# Designing a minibinder against a ubiquinone-binding protein

The starting design is a helical minibinder of 71 residues, lying with its first helix against a ubiquinone-binding protein from Gammaproteobacteria. Every structure and outcome here comes from prediction, with no assay behind it.

Target: MTTRIQRSALLPYPAQALYDLVNDVARYPEFLPWCSKAEVMEVSETHMRAALTVAKGGASQRFVTLNGLRGGERIEMQLQEGPFTQLHGIWDFKALNEKACKISLDLSFDYSGPLVKATLGPLFNQAANTLVDAFCQRAKELHG

Starting design: FSEAELLDFMARNMNVFMQLDKYAIAGDRESAVSLFRRFVRENGVSPELARALLDFMVGKRAEHRRVLGNQ

Predicted starting complex, target first:
Amino acid sequence: MTTRIQRSALLPYPAQALYDLVNDVARYPEFLPWCSKAEVMEVSETHMRAALTVAKGGASQRFVTLNGLRGGERIEMQLQEGPFTQLHGIWDFKALNEKACKISLDLSFDYSGPLVKATLGPLFNQAANTLVDAFCQRAKELHG
Amino acid sequence: FSEAELLDFMARNMNVFMQLDKYAIAGDRESAVSLFRRFVRENGVSPELARALLDFMVGKRAEHRRVLGNQ
């Protein structure tokens, strides 16, 4: 059964600033409590391979995505490695004007099996459901 | 052992239980049994905990099939 998260928020910051915040994967452990480690493995103008470690208490799991990048506009994430049969996500950054942006996340994933779902499901579901709010809070901390 | 205790134990050893899921989905019972026995031996898992884990895994797979309607 597919888990799907669709969230959006209107923020009083330029689209590029919000894109840069979301694409600065190496900083995720600073403000995402579920993220204990983040590594940018490869990056160019059009793609990024990144590994994230999701952790809470004694439980942790690493996953790797290959992200397609359209600077200032969109980040498309696809699973490379991890406890899912598929994971796909799209961040959109729609400029409303030069000082405001609508950010949107459309994220879907299927756990690789019933034991993975039972053990990691609450952790990954919580991480996914809080993600947009966490970036909104971080944007406020960084930009006022 | 409670369900929460078993889930917590499995989460702390998730790479093994991910591989057990893969073997079960592939129908590779011999590899699943071998992996689980090795894990129990190498980590000093008590006989009581090992039995509880086995019963839990069988039950979760049966629940999963019933929810999905894979008959």

Helix 1 contributes Leu7, Met10, Met14, Phe17 and Met18 to a largely nonpolar interface with the target's Pro83 and its helical residues Leu115, Val116, Ala118, Thr119 and Leu120. Binder Ala11 meets the target's strand residue Ala59, and binder Asp21 hydrogen-bonds to the backbone of target Leu115 and Val116. From helices 3 and 4, Met57, Lys60 and His64 reach target Leu115, Ala118 and Pro114, respectively.

Each variant is built on and compared with the current lead, initially the starting design. Swaps always refer to binder residues.

## 1. Met10Tyr and Ala11Met

Met10Tyr with Ala11Met is predicted to weaken binding. The original helix 1 residues touch target Thr119 and Ala59, but the variant cannot be placed reliably. Two larger neighbors may crowd this face, though neither can be blamed alone.

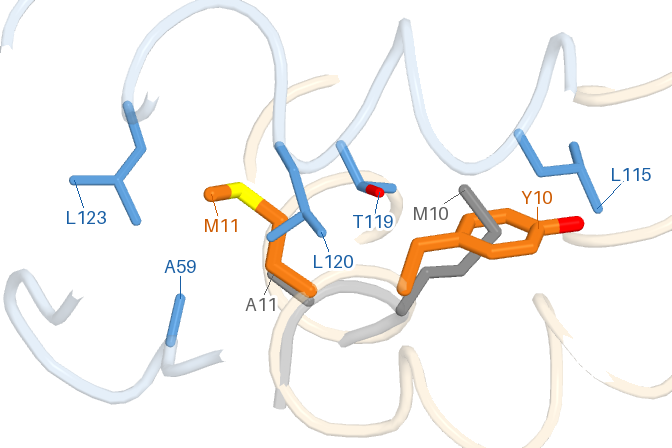
Ala11Met and Met10Tyr, overlaid on the earlier pose near target Ala59 and Thr119, with old side chains gray, new ones orange and target residues blue. Dashes in these pictures mark polar contacts in a single prediction; the description keeps to bonds found in a majority of the models.

## 2. Met10Tyr and Arg12Pro

Combining Met10Tyr with Arg12Pro gives a poorer predicted binder. Its position on the target is uncertain. Arg12 only grazes target Gly58, but proline lacks a backbone NH and could disrupt helix 1. The tyrosine, shared with variant 1, is also suspect.

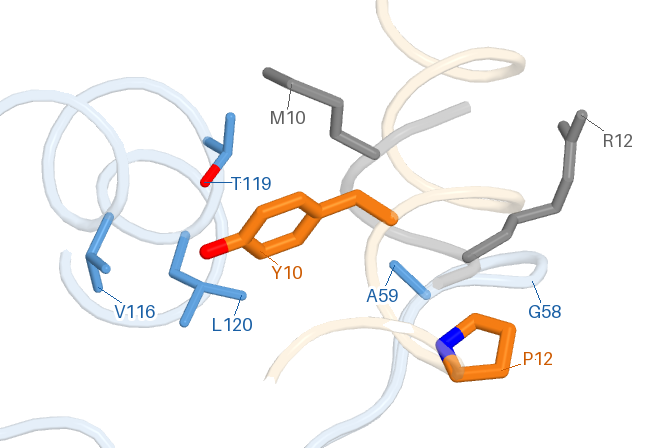
Met10Tyr and Arg12Pro near target Gly58 and Thr119.

## 3. Leu7Met

Leu7Met underperforms in silico. Leucine rests against target Ala118 and Thr119, whereas the methionine variant has no dependable placement. A flexible, unbranched chain may fit less well here, but no contacts are available to confirm that.

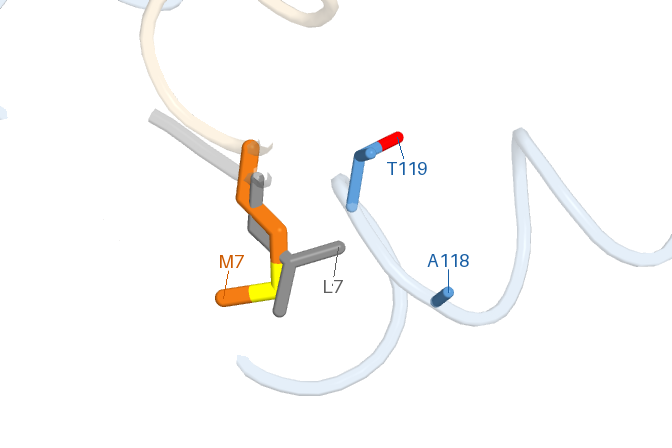
Leu7Met beside target Ala118 and Thr119.

## 4. Leu54Arg and Met57Ile

Leu54Arg with Met57Ile is predicted to strengthen binding greatly, and becomes the current lead. Both sit in helix 3, where position 54 makes no lasting target contact before or after. Ile57 keeps methionine's contact with target Leu115, which binder Met10 and Lys60 now also reach. The stiffer, branched isoleucine may organize packing around that leucine, though the swaps are not tested separately.

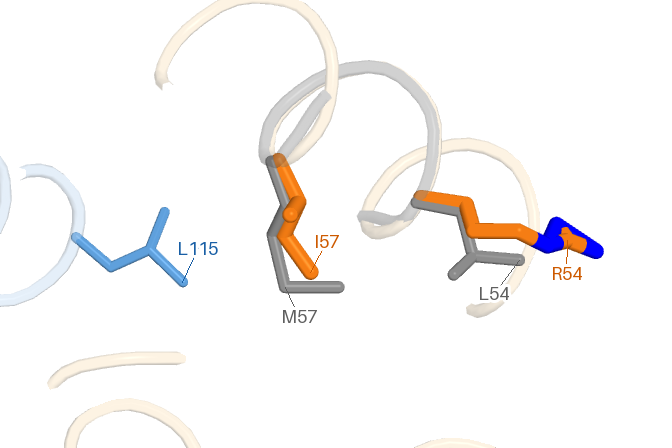
Met57Ile and Leu54Arg, with target Leu115.

## 5. Asp8Met and Arg12Gln

Asp8Met and Arg12Gln together are predicted to destabilize the complex. Position 8 trades a glancing contact with target Gly58 for one with Gly57, giving methionine little to bury itself against. Gln12 only brushes Gly58, where arginine sits firmly, and binder Lys60 loses target Leu115. Looser packing may explain the result.

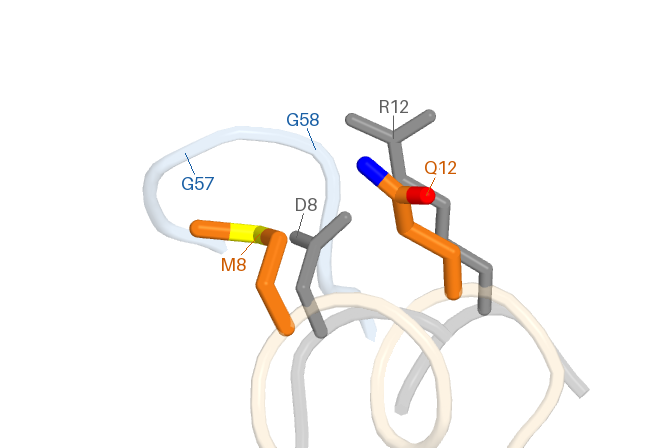
Arg12Gln and Asp8Met beside target Gly57 and Gly58.

## 6. Ala11His, Ile25Asn and Gln71Tyr

The variant carrying Ala11His, Ile25Asn and Gln71Tyr is a poorer predicted binder. His11 keeps target Ala59 and adds Thr119, including a hydrogen bond to its backbone. Asn25 bonds to the backbone of target Ser112, which isoleucine only skims. Terminal Tyr71 loses a faint contact with target Met1, and binder Lys60 loses target Leu115. The new hydrogen bonds may not repay the cost of stripping water from polar groups.

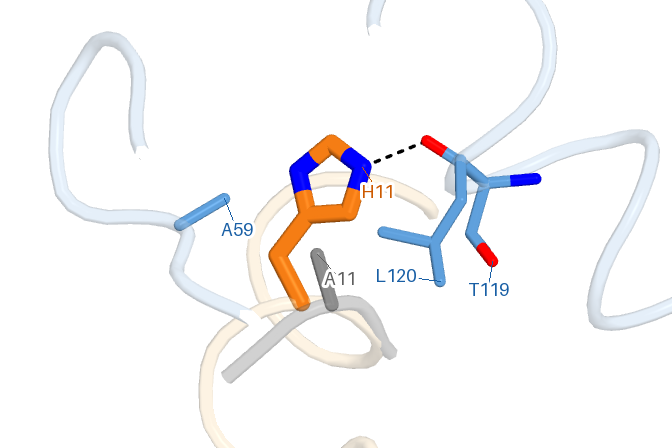
Ala11His near target Ala59, Thr119 and Leu120.

## 7. Leu7Phe and Asp21Tyr

Leu7Phe with Asp21Tyr underperforms badly in silico. No reliable arrangement emerges. Leu7 contacts target Ala118 and Thr119, while Asp21 bonds to the backbone of target Leu115 and Val116. A carboxylate suits the exposed NH groups at the start of a helix, and tyrosine cannot cap them in the same way. That is a plausible cause, although phenylalanine may contribute.

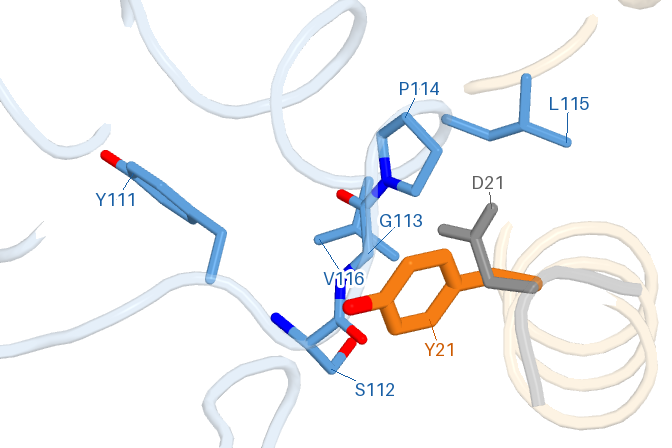
Asp21Tyr, overlaid on the earlier pose near target Gly113, Leu115 and Val116.

## 8. Met14Gln, Leu20Glu and Gln71Asn

Met14Gln, Leu20Glu and Gln71Asn are together predicted to weaken binding sharply. The variant's placement is unresolved. Leu20 and Gln71 only graze target Leu115 and Met1, respectively, but Met14 nestles among target Val116, Thr119 and Leu120. A polar amide in that greasy patch is a likely liability, perhaps compounded by a charge near Leu115.

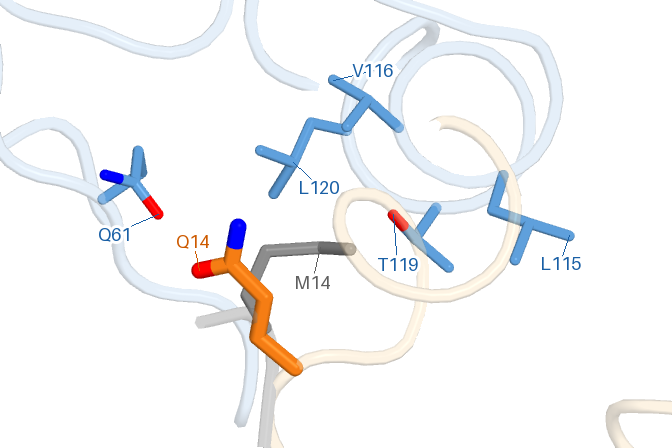
Met14Gln, overlaid on the earlier pose near target Val116, Thr119 and Leu120.

## 9. His64Tyr

His64Tyr is predicted to stabilize the complex, and is carried forward. Both helix 4 side chains lie against target Pro114, but tyrosine's larger aromatic face probably suits the proline ring better. Contacts shift around it: binder Phe56 gains target Leu115 and binder Glu63 gains Pro114, while binder Met10 and Lys60 leave Leu115, and Lys60 also leaves target Ala118.

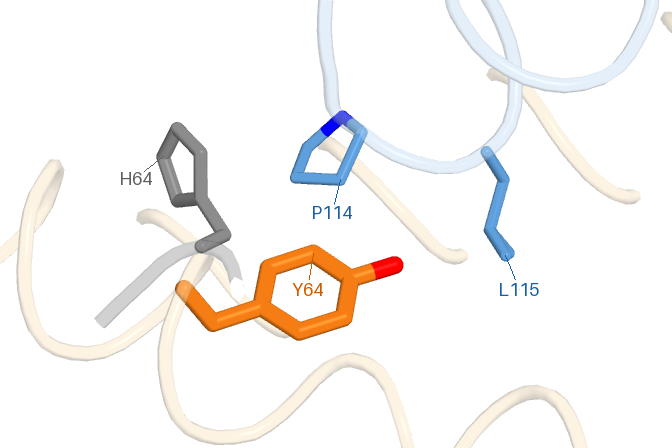
His64Tyr beside target Pro114 and Leu115, with the old binder overlaid on the new pose.

## 10. Lys60Asn and Arg61Phe

With Lys60Asn and Arg61Phe, the design outperforms the current lead in silico and replaces it. Asn60 gives up lysine's contact with target Pro114. In the adjoining loop, Phe61 covers target Pro114, Leu115 and Ala118, where arginine has no stable contact. This nonpolar burial probably drives the gain. Binder Met10 and Tyr64 also pick up Leu115, while binder Phe56 loses it and binder Leu7 loses target Thr119.

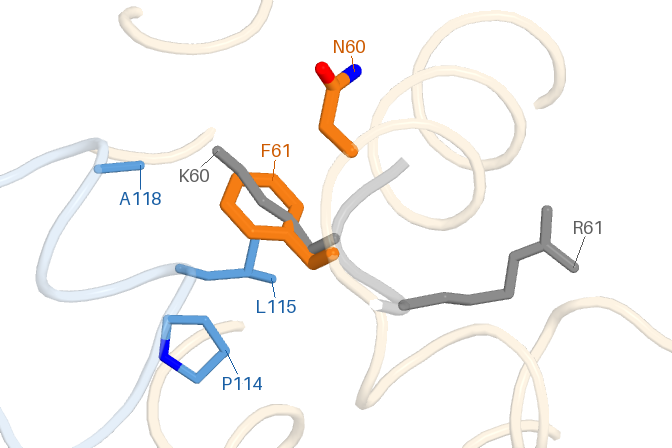
Arg61Phe and Lys60Asn near target Pro114, Leu115 and Ala118.

## 11. Leu7Phe, Met18His and Ile25Leu

Leu7Phe, Met18His and Ile25Leu yield a poorer predicted binder. Phe7 adds target Thr119 to leucine's Ala118 contact, and Leu25 settles against target Pro114, which isoleucine only brushes. His18 keeps target Val116 and hydrogen-bonds to target Ser112, but loses methionine's contact with target Pro83. Giving up that nonpolar packing may outweigh the additions.

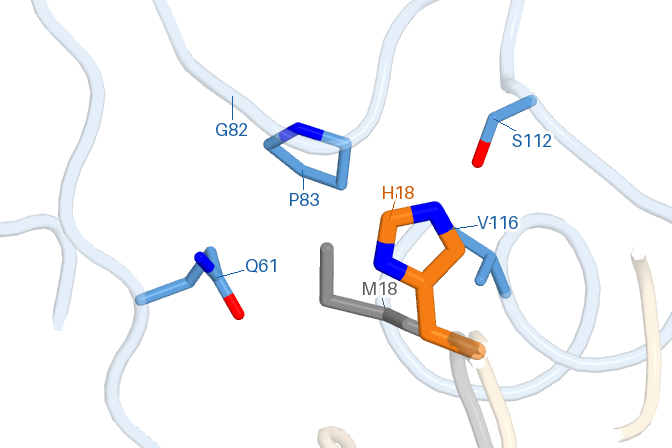
Met18His near target Pro83, Ser112 and Val116.

## 12. Ala11Phe, Asn15Asp and Ser34Lys

The combination of Ala11Phe, Asn15Asp and Ser34Lys is a better predicted binder, and takes over as the current lead. Ala11 by now only skims target Ala59 and Thr119, whereas Phe11 engages both, plus target Lys56 and Leu120. Binder Arg12 moves from target Gly58 to Ala59. Position 15 still just grazes target Gln61, and position 34 in helix 2 stays out of the interface. The likeliest contributor is thus the ring filling the space between the target's strand and helix.

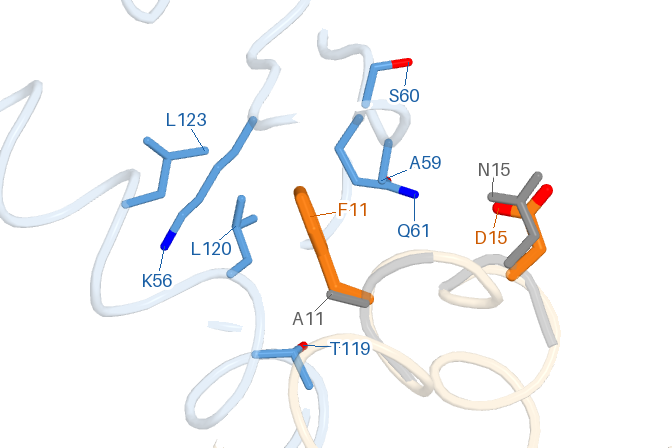
Ala11Phe and Asn15Asp near target Lys56, Ala59, Gln61, Thr119 and Leu120.

## 13. Ile25Ala and Ile57Val

Ile25Ala with Ile57Val is predicted to destabilize the complex. Alanine loses isoleucine's light contacts with target Ser112, Gly113 and Pro114. Val57 still meets target Leu115, but binder Phe61 loses target Ala118 and binder Glu63 loses Pro114. Shrinking both side chains may loosen the fit around this helix tip.

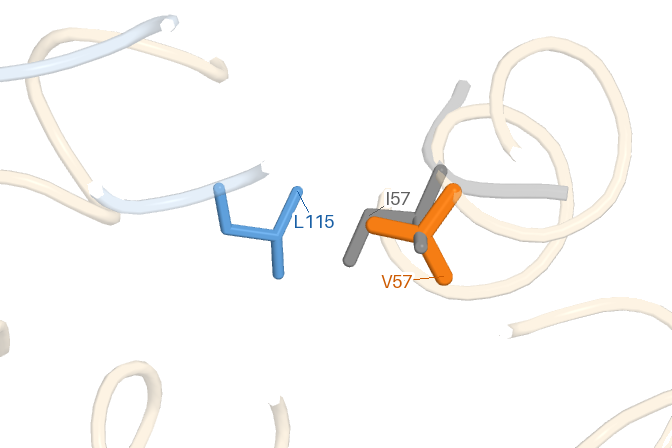
Ile57Val beside target Leu115.

## 14. Met14Ile and Tyr64Phe

Met14Ile paired with Tyr64Phe underperforms in silico. Ile14 retains target Val116 and Leu120 but loses Gln61 and Thr119, and Phe64 retains target Leu115 but loses Pro114. Binder Met10 also leaves Leu115, and binder Phe11 leaves Thr119. Nonpolar character alone seems insufficient: methionine's reach, tyrosine's hydroxyl or both may matter.

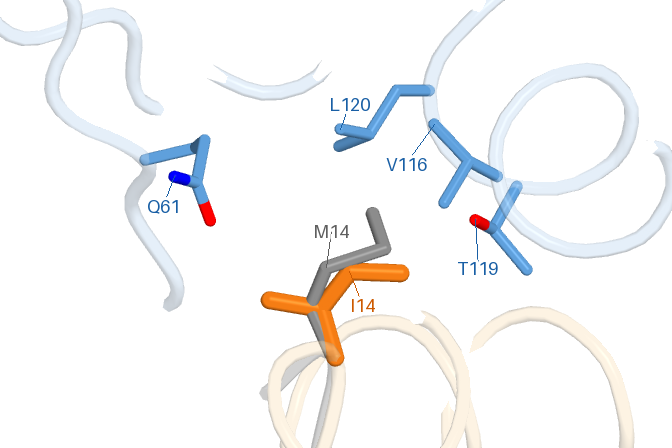
Met14Ile near target Gln61, Val116, Thr119 and Leu120.

## 15. Ile25Thr

Ile25Thr is predicted to weaken binding. Threonine, smaller and more polar, loses the light contacts with target Ser112, Gly113 and Pro114. As the only swap, it suggests that even this edge of helix 1 contributes.

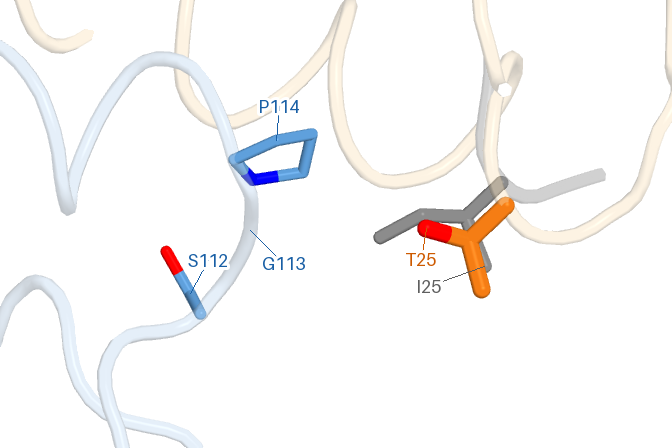
Ile25Thr near target Ser112, Gly113 and Pro114.

## 16. Met14Gln, Ile57Phe and Tyr64Asn

Met14Gln, Ile57Phe and Tyr64Asn make a much poorer predicted binder. The variant cannot be positioned with confidence. Glutamine again replaces the methionine facing target Val116, Thr119 and Leu120, phenylalanine adds bulk beside target Leu115, and asparagine removes the ring covering target Pro114. Any of these could be responsible.

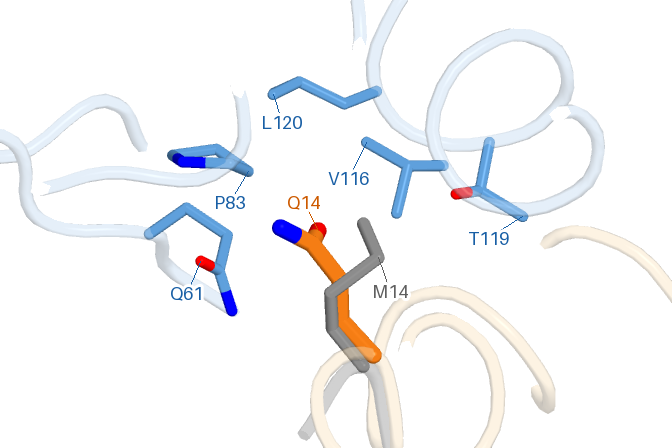
Met14Gln, overlaid on the earlier pose near target Gln61, Val116, Thr119 and Leu120.

## 17. Phe11Met and Phe61Leu

Phe11Met with Phe61Leu underperforms the current lead in silico. Met11 keeps target Ala59 and Leu120 but loses Lys56 and Thr119. Leu61 keeps target Pro114 and Leu115 but loses Ala118. Binder Leu7 shifts from Ala118 to Thr119, and binder Ile25 closes on Pro114. The aliphatic replacements appear to cover less of the target than the rings do.

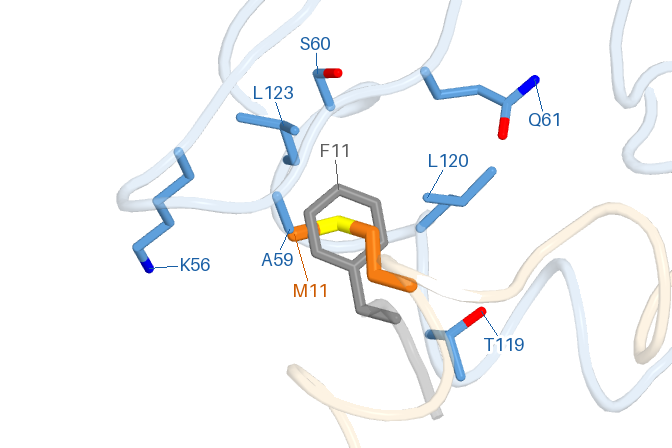
Phe11Met near target Lys56, Ala59, Thr119 and Leu120.

## The final design

The overall best is variant 12, a far better predicted binder than the starting design, with a confidently modelled interface. It carries Ala11Phe, Asn15Asp, Ser34Lys, Leu54Arg, Met57Ile, Lys60Asn, Arg61Phe and His64Tyr.

Final sequence: FSEAELLDFMFRNMDVFMQLDKYAIAGDRESAVKLFRRFVRENGVSPELARALRDFIVGNFAEYRRVLGNQ

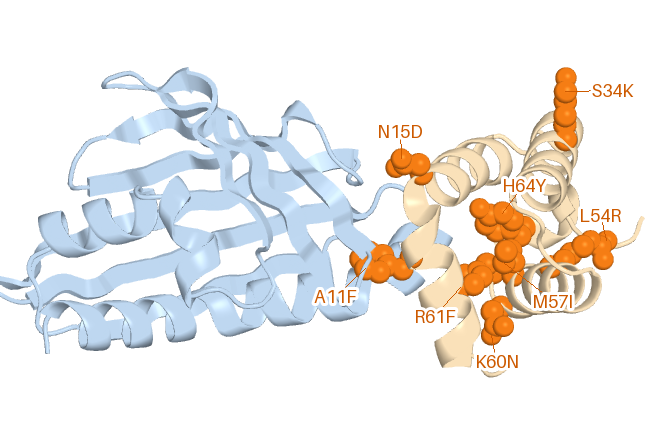
The whole final complex, with the target pale blue, the binder pale orange and side chains that differ from the start as orange spheres.

## What this target wants from a binder

The predictions favor close nonpolar packing around the target's Pro114 to Leu120 segment. On the binder's first helix, that means leucine at 7, methionines at 10, 14 and 18, and phenylalanines at 11 and 17, with Phe11 bridging to target Lys56 and Ala59. Asp21 supplies the hydrogen bonds to the target's helix backbone, and isoleucine is preferred at 25. Further along the binder, Ile57 meets target Leu115, while aromatic Phe61 and Tyr64 cover Pro114 and Leu115.

The predictions disfavor polar replacements at binder positions 14, 18 and 25, tyrosine at 10 or 21, proline within helix 1, and smaller side chains at 11, 57, 61 and 64. Most of these preferences are inferred from combined swaps, since only Leu7Met, Ile25Thr and His64Tyr are tested alone. Both variants that add hydrogen bonds underperform in silico, which suggests that such bonds are not worth trading nonpolar packing for.